Shaping a minibinder against a bacterial luciferase-like protein

An arginine stands out in the binding site of our target, a bacterial luciferase-like domain-containing protein. It sits on a loop, with a second arginine nearby and a spread of leucines, prolines and aromatic rings beyond. Our binder is a helical protein of 77 residues. All structures are modelled, and each effect comes from comparing computed interface scores, not from experiment.

The target sequence: MRMQVYAFDLMPWPHLAEPSYYPDSNRLYDPALGRQVYDEHFRQMELYEELGYDAICINEHHAKPYGLMPSPNLVAAVLTQRTKKIKIGIFGNLPALHAHPVRLAEEVAMLDVMSGGRVISGFVRGVPQEFLAYSLPLADARPRMTEAWDLVVKAWTEREPFAWRGKYFSYERVSIWPRPLQQPHPPILLPADSDEGLEIAASRRVPTGSAYRSVGRVRAVFDRYRELARKHGWTPGPEHCHLVRHVYVGETNARAREEAEPHLDYFWQKLLSYHRGSMALMGQSPPARPARVERAEDLPLYEFDFDLCQKEGLSIVGDPDYVVREIQAQTRALGVGVLVGLFQFGSMPHALAVKNIRLFGEKVLPVLRRG

The starting binder: GYYDYFLDMLKKAKNPEEAFAVLMAAMFYFAMFMDFEPGSDSFKDAEKLFEEAIDMFSGDSSDDMKLIRRQYRLMFG

Here is the predicted structure of the unmutated complex.
Amino acid sequence: MRMQVYAFDLMPWPHLAEPSYYPDSNRLYDPALGRQVYDEHFRQMELYEELGYDAICINEHHAKPYGLMPSPNLVAAVLTQRTKKIKIGIFGNLPALHAHPVRLAEEVAMLDVMSGGRVISGFVRGVPQEFLAYSLPLADARPRMTEAWDLVVKAWTEREPFAWRGKYFSYERVSIWPRPLQQPHPPILLPADSDEGLEIAASRRVPTGSAYRSVGRVRAVFDRYRELARKHGWTPGPEHCHLVRHVYVGETNARAREEAEPHLDYFWQKLLSYHRGSMALMGQSPPARPARVERAEDLPLYEFDFDLCQKEGLSIVGDPDYVVREIQAQTRALGVGVLVGLFQFGSMPHALAVKNIRLFGEKVLPVLRRG
Amino acid sequence: GYYDYFLDMLKKAKNPEEAFAVLMAAMFYFAMFMDFEPGSDSFKDAEKLFEEAIDMFSGDSSDDMKLIRRQYRLMFG
Repeated sequence: MRMQVYAFDLMPWPHLAEPSYYPDSNRLYDPALGRQVYDEHFRQMELYEELGYDAICINEHHAKPYGLMPSPNLVAAVLTQRTKKIKIGIFGNLPALHAHPVRLAEEVAMLDVMSGGRVISGFVRGVPQEFLAYSLPLADARPRMTEAWDLVVKAWTEREPFAWRGKYFSYERVSIWPRPLQQPHPPILLPADSDEGLEIAASRRVPTGSAYRSVGRVRAVFDRYRELARKHGWTPGPEHCHLVRHVYVGETNARAREEAEPHLDYFWQKLLSYHRGSMALMGQSPPARPARVERAEDLPLYEFDFDLCQKEGLSIVGDPDYVVREIQAQTRALGVGVLVGLFQFGSMPHALAVKNIRLFGEKVLPVLRRG
Repeated sequence: GYYDYFLDMLKKAKNPEEAFAVLMAAMFYFAMFMDFEPGSDSFKDAEKLFEEAIDMFSGDSSDDMKLIRRQYRLMFG
């Protein structure tokens, strides 16, 4: 199987003056600028198909500017009509947040039919702010997620009405219309880094993925996943391991850094650094820390360090030759068959995102496909 | 490591609103970058941070303090 390249779009709010914190005030949100974000991102998403990327991927976020995408299924619905061949990856829905997993089953089934069988259905646990936004306990997230997952699959596949009597969900009669187009149902995946999450992915024989970690940490995650899968009687292939990276291609290594670094800084310091937002709320500086960050995973707690992100493999920023070599080096070292690239990130303006998407699609993607 | 970092931040909070923001930042970071499942070390660390916040503002009856206590019961009860 040749390497696939998916494009992940978080739909972030690019206009934060201060680092985010929870619960973020939305008083500075501007509806006209918000509309502009959606308009620009849909044009970028169409461009991925035009340039031959394998999938567009989106996900679910609530109550924060990290992503203007509380319903990825609504965005996917637009994509079913604005694209014709590219896969649509929902990476993921948060099944534990749905009061009615049957509604989730219905929405994904509709998306699968409307897209002509192009949906990939991710299920994820979620993070604390999503559970707080919906007044649900995180402690129950995994058992709620797995019950909802089972109910959704039964709803997709059962040809007769059925009752459901679960710990968290109960239905007198479930019968969805339509059923999915893909048989027996849309492909499912579960991105996870925790041992419990990897056990679920392994036991259910679904792909997993890892983001925002050094190559060494990702290797540990995928090695554990493969170990657990073997205990469950199967061996994952490269297609089961998805690697998520920030990717930026410029004309030279120096130009690529100059163009990308401010927007990586925004991602780490404004969107992801809740501790900085909390300290700003308090009128305080963050606690003192070592002069040098030792692990890239600690970047949210410290100053953004471009060189450390590059060195540890979290970002892949350079000219086409560098980007090809680095992607090949990481994917070969990790046994990965799917790169999930973040090409539009942080505060990146539309014109710059288009430039990156075009240059990657024209100069990098063809080389990766030849092997 | 991270527990001590967030405990230091929490001790600087002047009111329950600020404490809640620190607690949410800690839980977000644990969930994104650590093994954050019921029973894990990071989950226990989050519980300790909530207990510290409740102790720091034990006499407070504000809506923010009620929120902290409610989330504590919901998450760890």

That arginine is Arg125, and binder Glu37 forms salt bridges with it and with Arg142. Binder helix 2 supplies much of the contact, flanked by helices 1 and 4. Swaps always refer to the binder. Residues numbered above 77 are the target's, and lower ones are the binder's unless stated. Each step is compared with the working design, the best so far.

We begin with F20Y, F28Q and P38V, which together are predicted to be harmless but no gain. In helix 2, Tyr20 keeps the target's Tyr22 and Pro23 but loses Leu132. Gln28 gives up packing on Gln129 and Leu272 while gaining a hydrogen bond to the Tyr274 backbone. Loop residue Val38 meets Ala139, as proline did. The starting design stays.

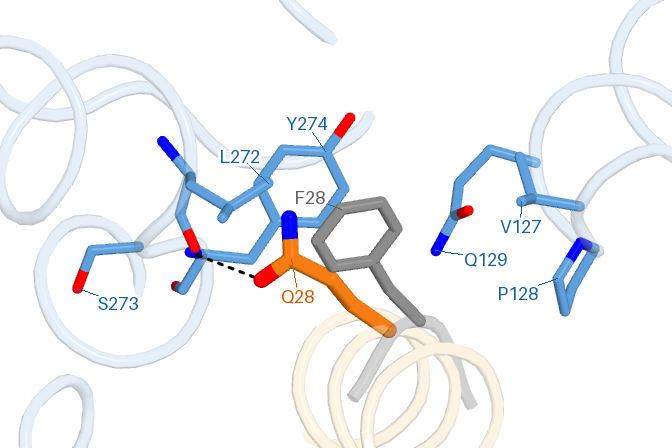
F28Q near Gln129, Leu272 and Tyr274, with the old side chain gray, the new one orange and target residues blue. These views use one predicted model apiece and draw its polar contacts as dashes; the text follows the consensus of the predictions, so the two can differ.

The next step, M9F with F43W, is favored by the calculation. In helix 1, Phe9 retains His275 and Met279 but loses Pro287. In helix 3, Phe43 had no lasting contact, whereas the larger tryptophan reaches Leu138 and Ala139. Covering that nonpolar patch may explain the gain, though the swaps are not tested apart. Both enter the working design.

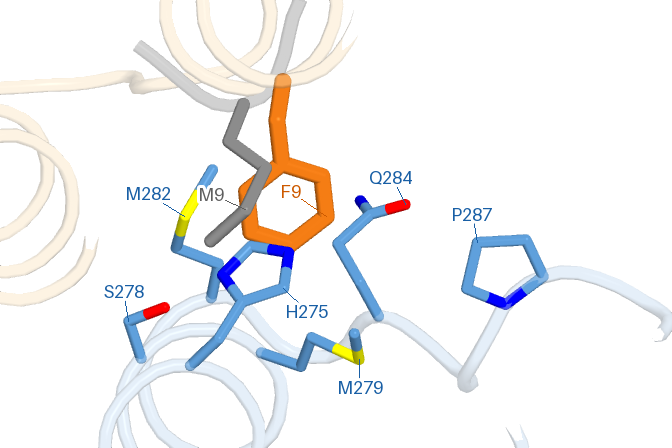
M9F beside His275, Met279 and Pro287.

F9L and Q71S score level with the working design and are set aside. Leu9 keeps Met279 and trades His275 for Met282, so a different hydrophobic side chain seems acceptable here. In helix 4, the short Ser71 touches Leu132 just as glutamine did.

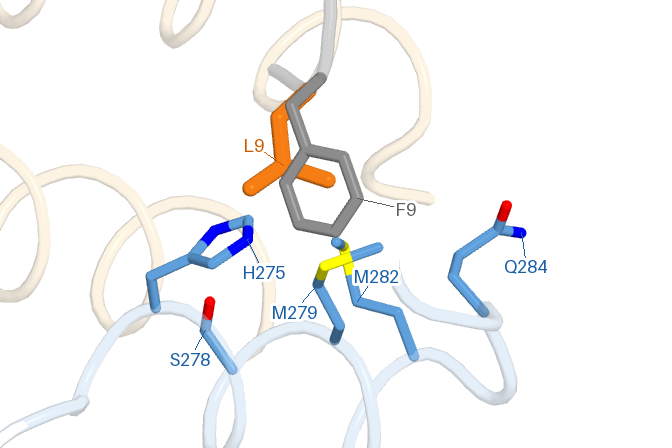
F9L beside His275, Met279 and Met282.

Three swaps in helix 2, A21H, A25Y and A31M, are predicted to be very harmful. His21 leaves Ser278 for Leu281 and the target's Tyr21 and Tyr22. Tyr25 adds Leu301 to its neighbors Tyr274 and His275, and Met31 extends beyond Pro128 to Arg125 and Val127. Meanwhile Glu17 and Glu18 lose Leu281, and Phe6 loses His275. Bulk in place of alanine may keep the helix from settling, though no single swap can be blamed. None is kept.

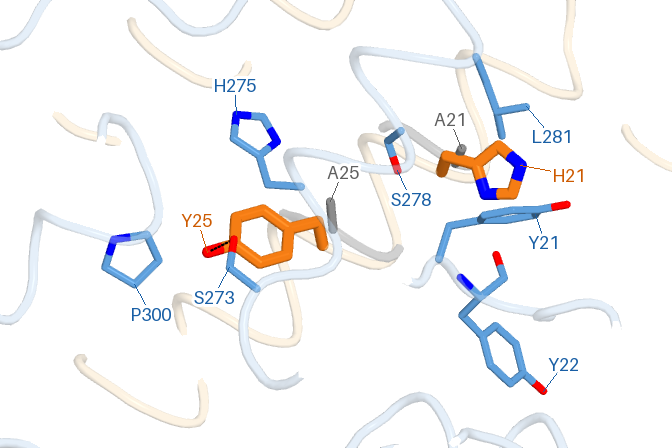
A25Y and A21H near His275, Ser278, Leu281 and the target's Tyr21.

With Y2V and F28L, the calculation shows no real preference, and the working design stands. Val2, in helix 1, loses tyrosine's hydrogen bonds to Arg295 and Asp298 and only grazes the target. Leu28 holds Val127 and Tyr274 but not Gln129 or Leu272. Apparently neither ring is essential.

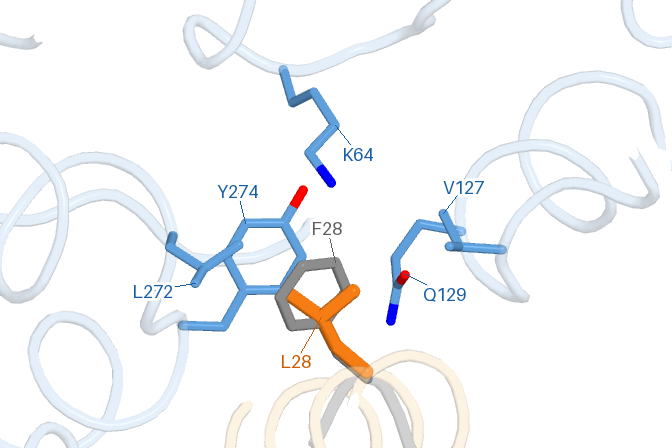
F28L near Val127, Gln129, Leu272 and Tyr274.

K12R, E17I and L67V are expected neither to help nor to hurt, so we leave them. Arg12, in helix 1, hydrogen-bonds to Gln284, which lysine only brushed. Ile17 loosens helix 2's contact with Leu281, and Val67 in helix 4 loses a faint touch on Leu132. These positions probably lie at the margin of the interface.

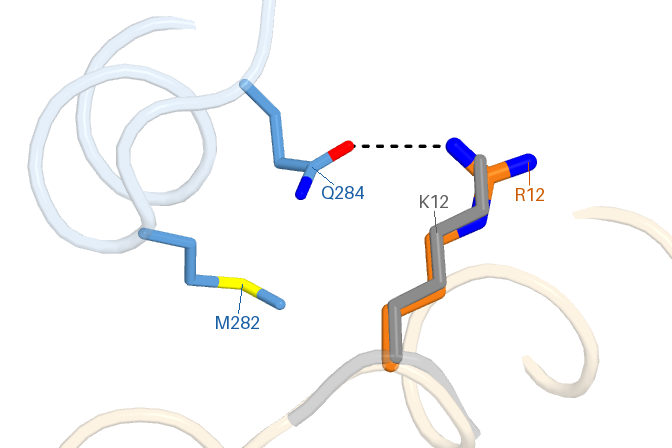
K12R near Met282 and Gln284.

The pair F20W and M75L also scores about even and is not adopted. Trp20 keeps Leu132 and the target's Tyr22 but loses the target's Pro23. In helix 4, Leu75 rests on Leu138 as methionine did. Each swap largely preserves its position's hydrophobic role.

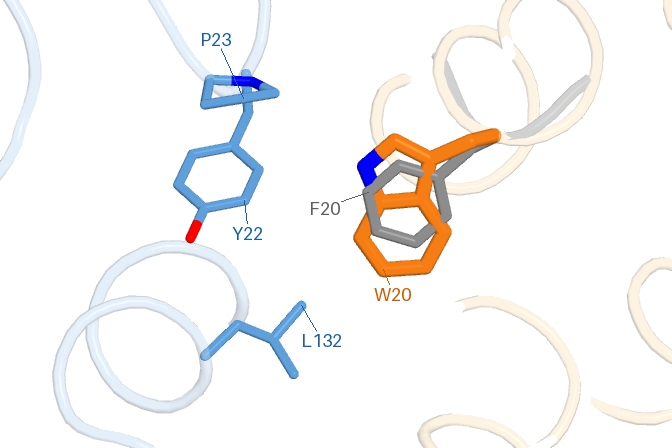
F20W beside Leu132 and the target's Tyr22 and Pro23.

F20M, A21E and E37F score far below the working design and are dropped. Met20 leaves the target's Tyr22 and Pro23 and scarcely reaches Leu132. Glu21 hydrogen-bonds to Ser278, but Glu17 and Glu18 again lose Leu281, and Val22 loses Met282. Phe37 cannot replace glutamate's salt bridges to Arg125 and Arg142 or its hydrogen bond to Ser194. Lost charge pairing, lost ring packing and crowding at position 21 could all contribute.

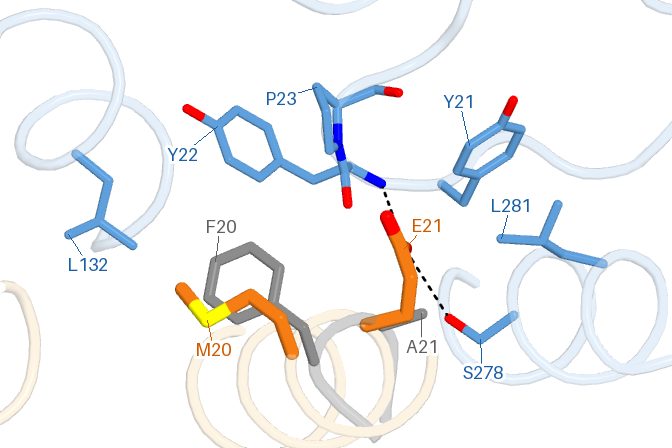
A21E and F20M near Leu132, Ser278, Leu281 and the target's Tyr21 and Tyr22.

Y5F with A25M is inferior by the score, and both are discarded. Tyr5, in helix 1, hydrogen-bonds to His275 and the Leu301 backbone. Without the hydroxyl, Phe5 loses those bonds and its packing on His275, Pro287 and Tyr302, keeping only Leu301. Phe6 and Phe9 also lose His275. Met25 finds no partners beyond alanine's. The hydroxyl may anchor helix 1, although the added bulk at position 25 could also be responsible.

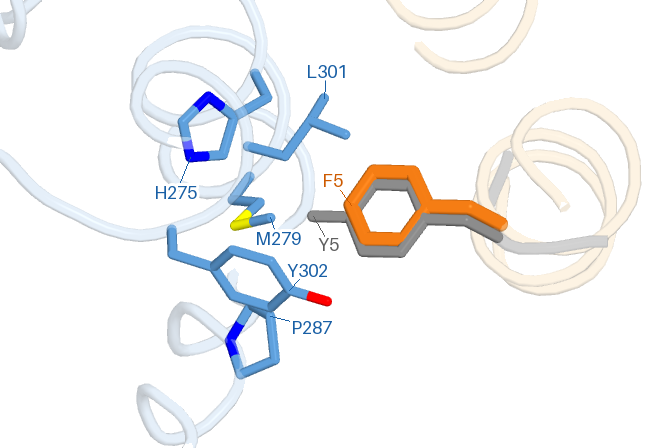
Y5F near His275, Pro287, Leu301 and Tyr302.

Combining F28Q, A31D and Q71S is predicted to be helpful, and all three are carried forward. Gln28 exchanges much of the ring's packing for hydrogen bonds to the backbone of Leu272 and Tyr274. Asp31 keeps Pro128 and adds a salt bridge to Arg125, while Ser71 stays on Leu132. F28Q and Q71S each appeared in neutral steps, so the salt bridge is a tempting explanation, but A31D is never tested alone. Unlike the earlier methionine, aspartate is short and complements the arginine's charge.

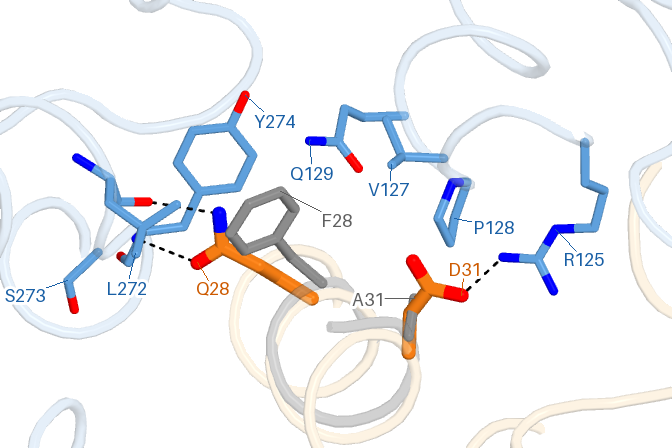
F28Q and A31D near Arg125, Pro128, Leu272 and Tyr274.

E17H and L74Q are predicted to make little difference and are not retained. His17 stays on Leu281 and adds a hydrogen bond to the target's Tyr21. In helix 4, polar Gln74 keeps Ser135 but loses Leu136 and Pro137. Gain and loss may cancel, or both may be small.

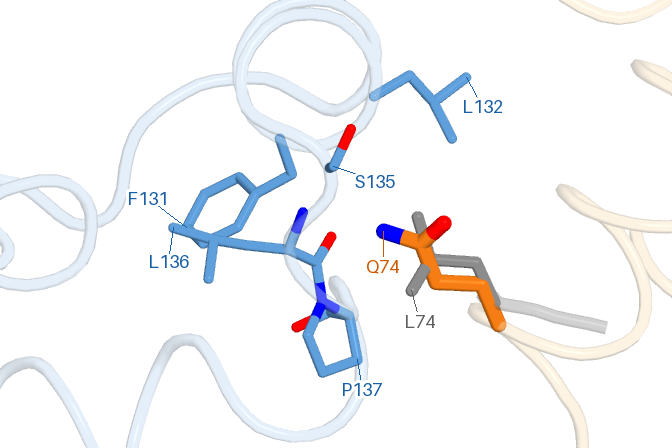
L74Q beside Ser135, Leu136 and Pro137.

For Y29F with S71A, the score is again nearly unchanged, as the working design stays in place. Phe29, in helix 2, still packs on Leu301 but has no hydroxyl to bond with Asp298. Ala71 keeps Leu132. Evidently a modelled hydrogen bond can be dispensable.

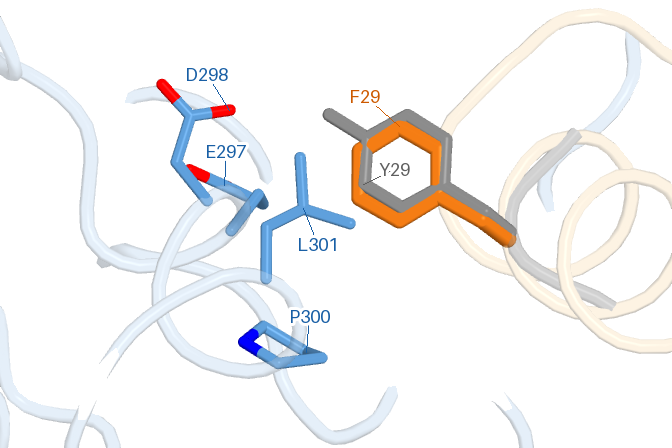
Y29F near Asp298 and Leu301.

M27A together with M75L is expected to help, and both join the working design. In helix 2, Ala27 still touches Pro128. Leu75 adds that proline to methionine's partners, Leu132 and Leu138. Met24 also reaches Pro128, and Leu74 gains a backbone hydrogen bond with Leu138, though Phe36 loses Pro128 and Leu138. Since M75L was part of a neutral pair earlier, trimming position 27 may be what allows closer packing, but that remains an inference.

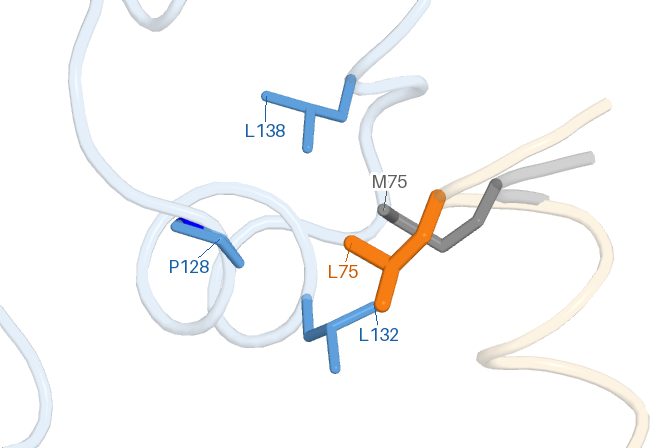
M75L beside Pro128, Leu132 and Leu138.

This working design is the best overall. It carries M9F, M27A, F28Q, A31D, F43W, Q71S and M75L, scores far above the start, and has a confidently predicted interface.

The final binder: GYYDYFLDFLKKAKNPEEAFAVLMAAAQYFDMFMDFEPGSDSWKDAEKLFEEAIDMFSGDSSDDMKLIRRSYRLLFG

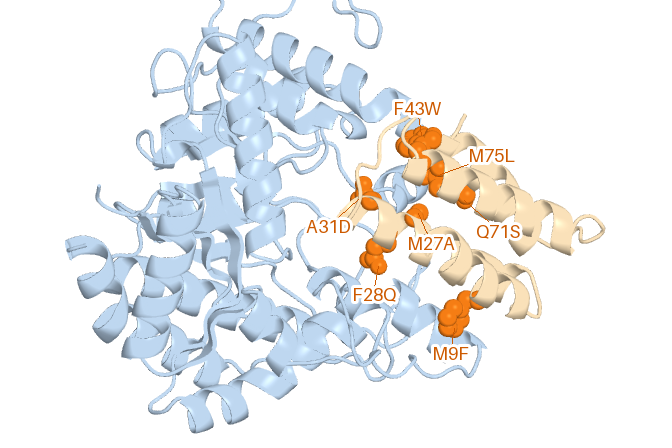
The final complex, with the target pale blue, the binder pale orange and the changed side chains as orange spheres.

What does this target want? Bearing in mind that the swaps came in groups, the predictions favor short acidic side chains at binder positions 31 and 37, facing Arg125 and, for 37, Arg142. They favor hydrophobic cover around Pro128, Leu132 and Leu138, supplied by Met24, Trp43 and Leu75, with a small residue at 27. Position 5 suits tyrosine, position 9 a hydrophobic group against Met279, and position 20 an aromatic ring, while glutamine at 28 can bond to the target's backbone. Positions 2, 12, 17 and 71 appear tolerant. The calculation disfavors designs that enlarge the alanines at 21 and 25, strip the hydroxyl from Tyr5, or put a nonpolar ring in place of Glu37.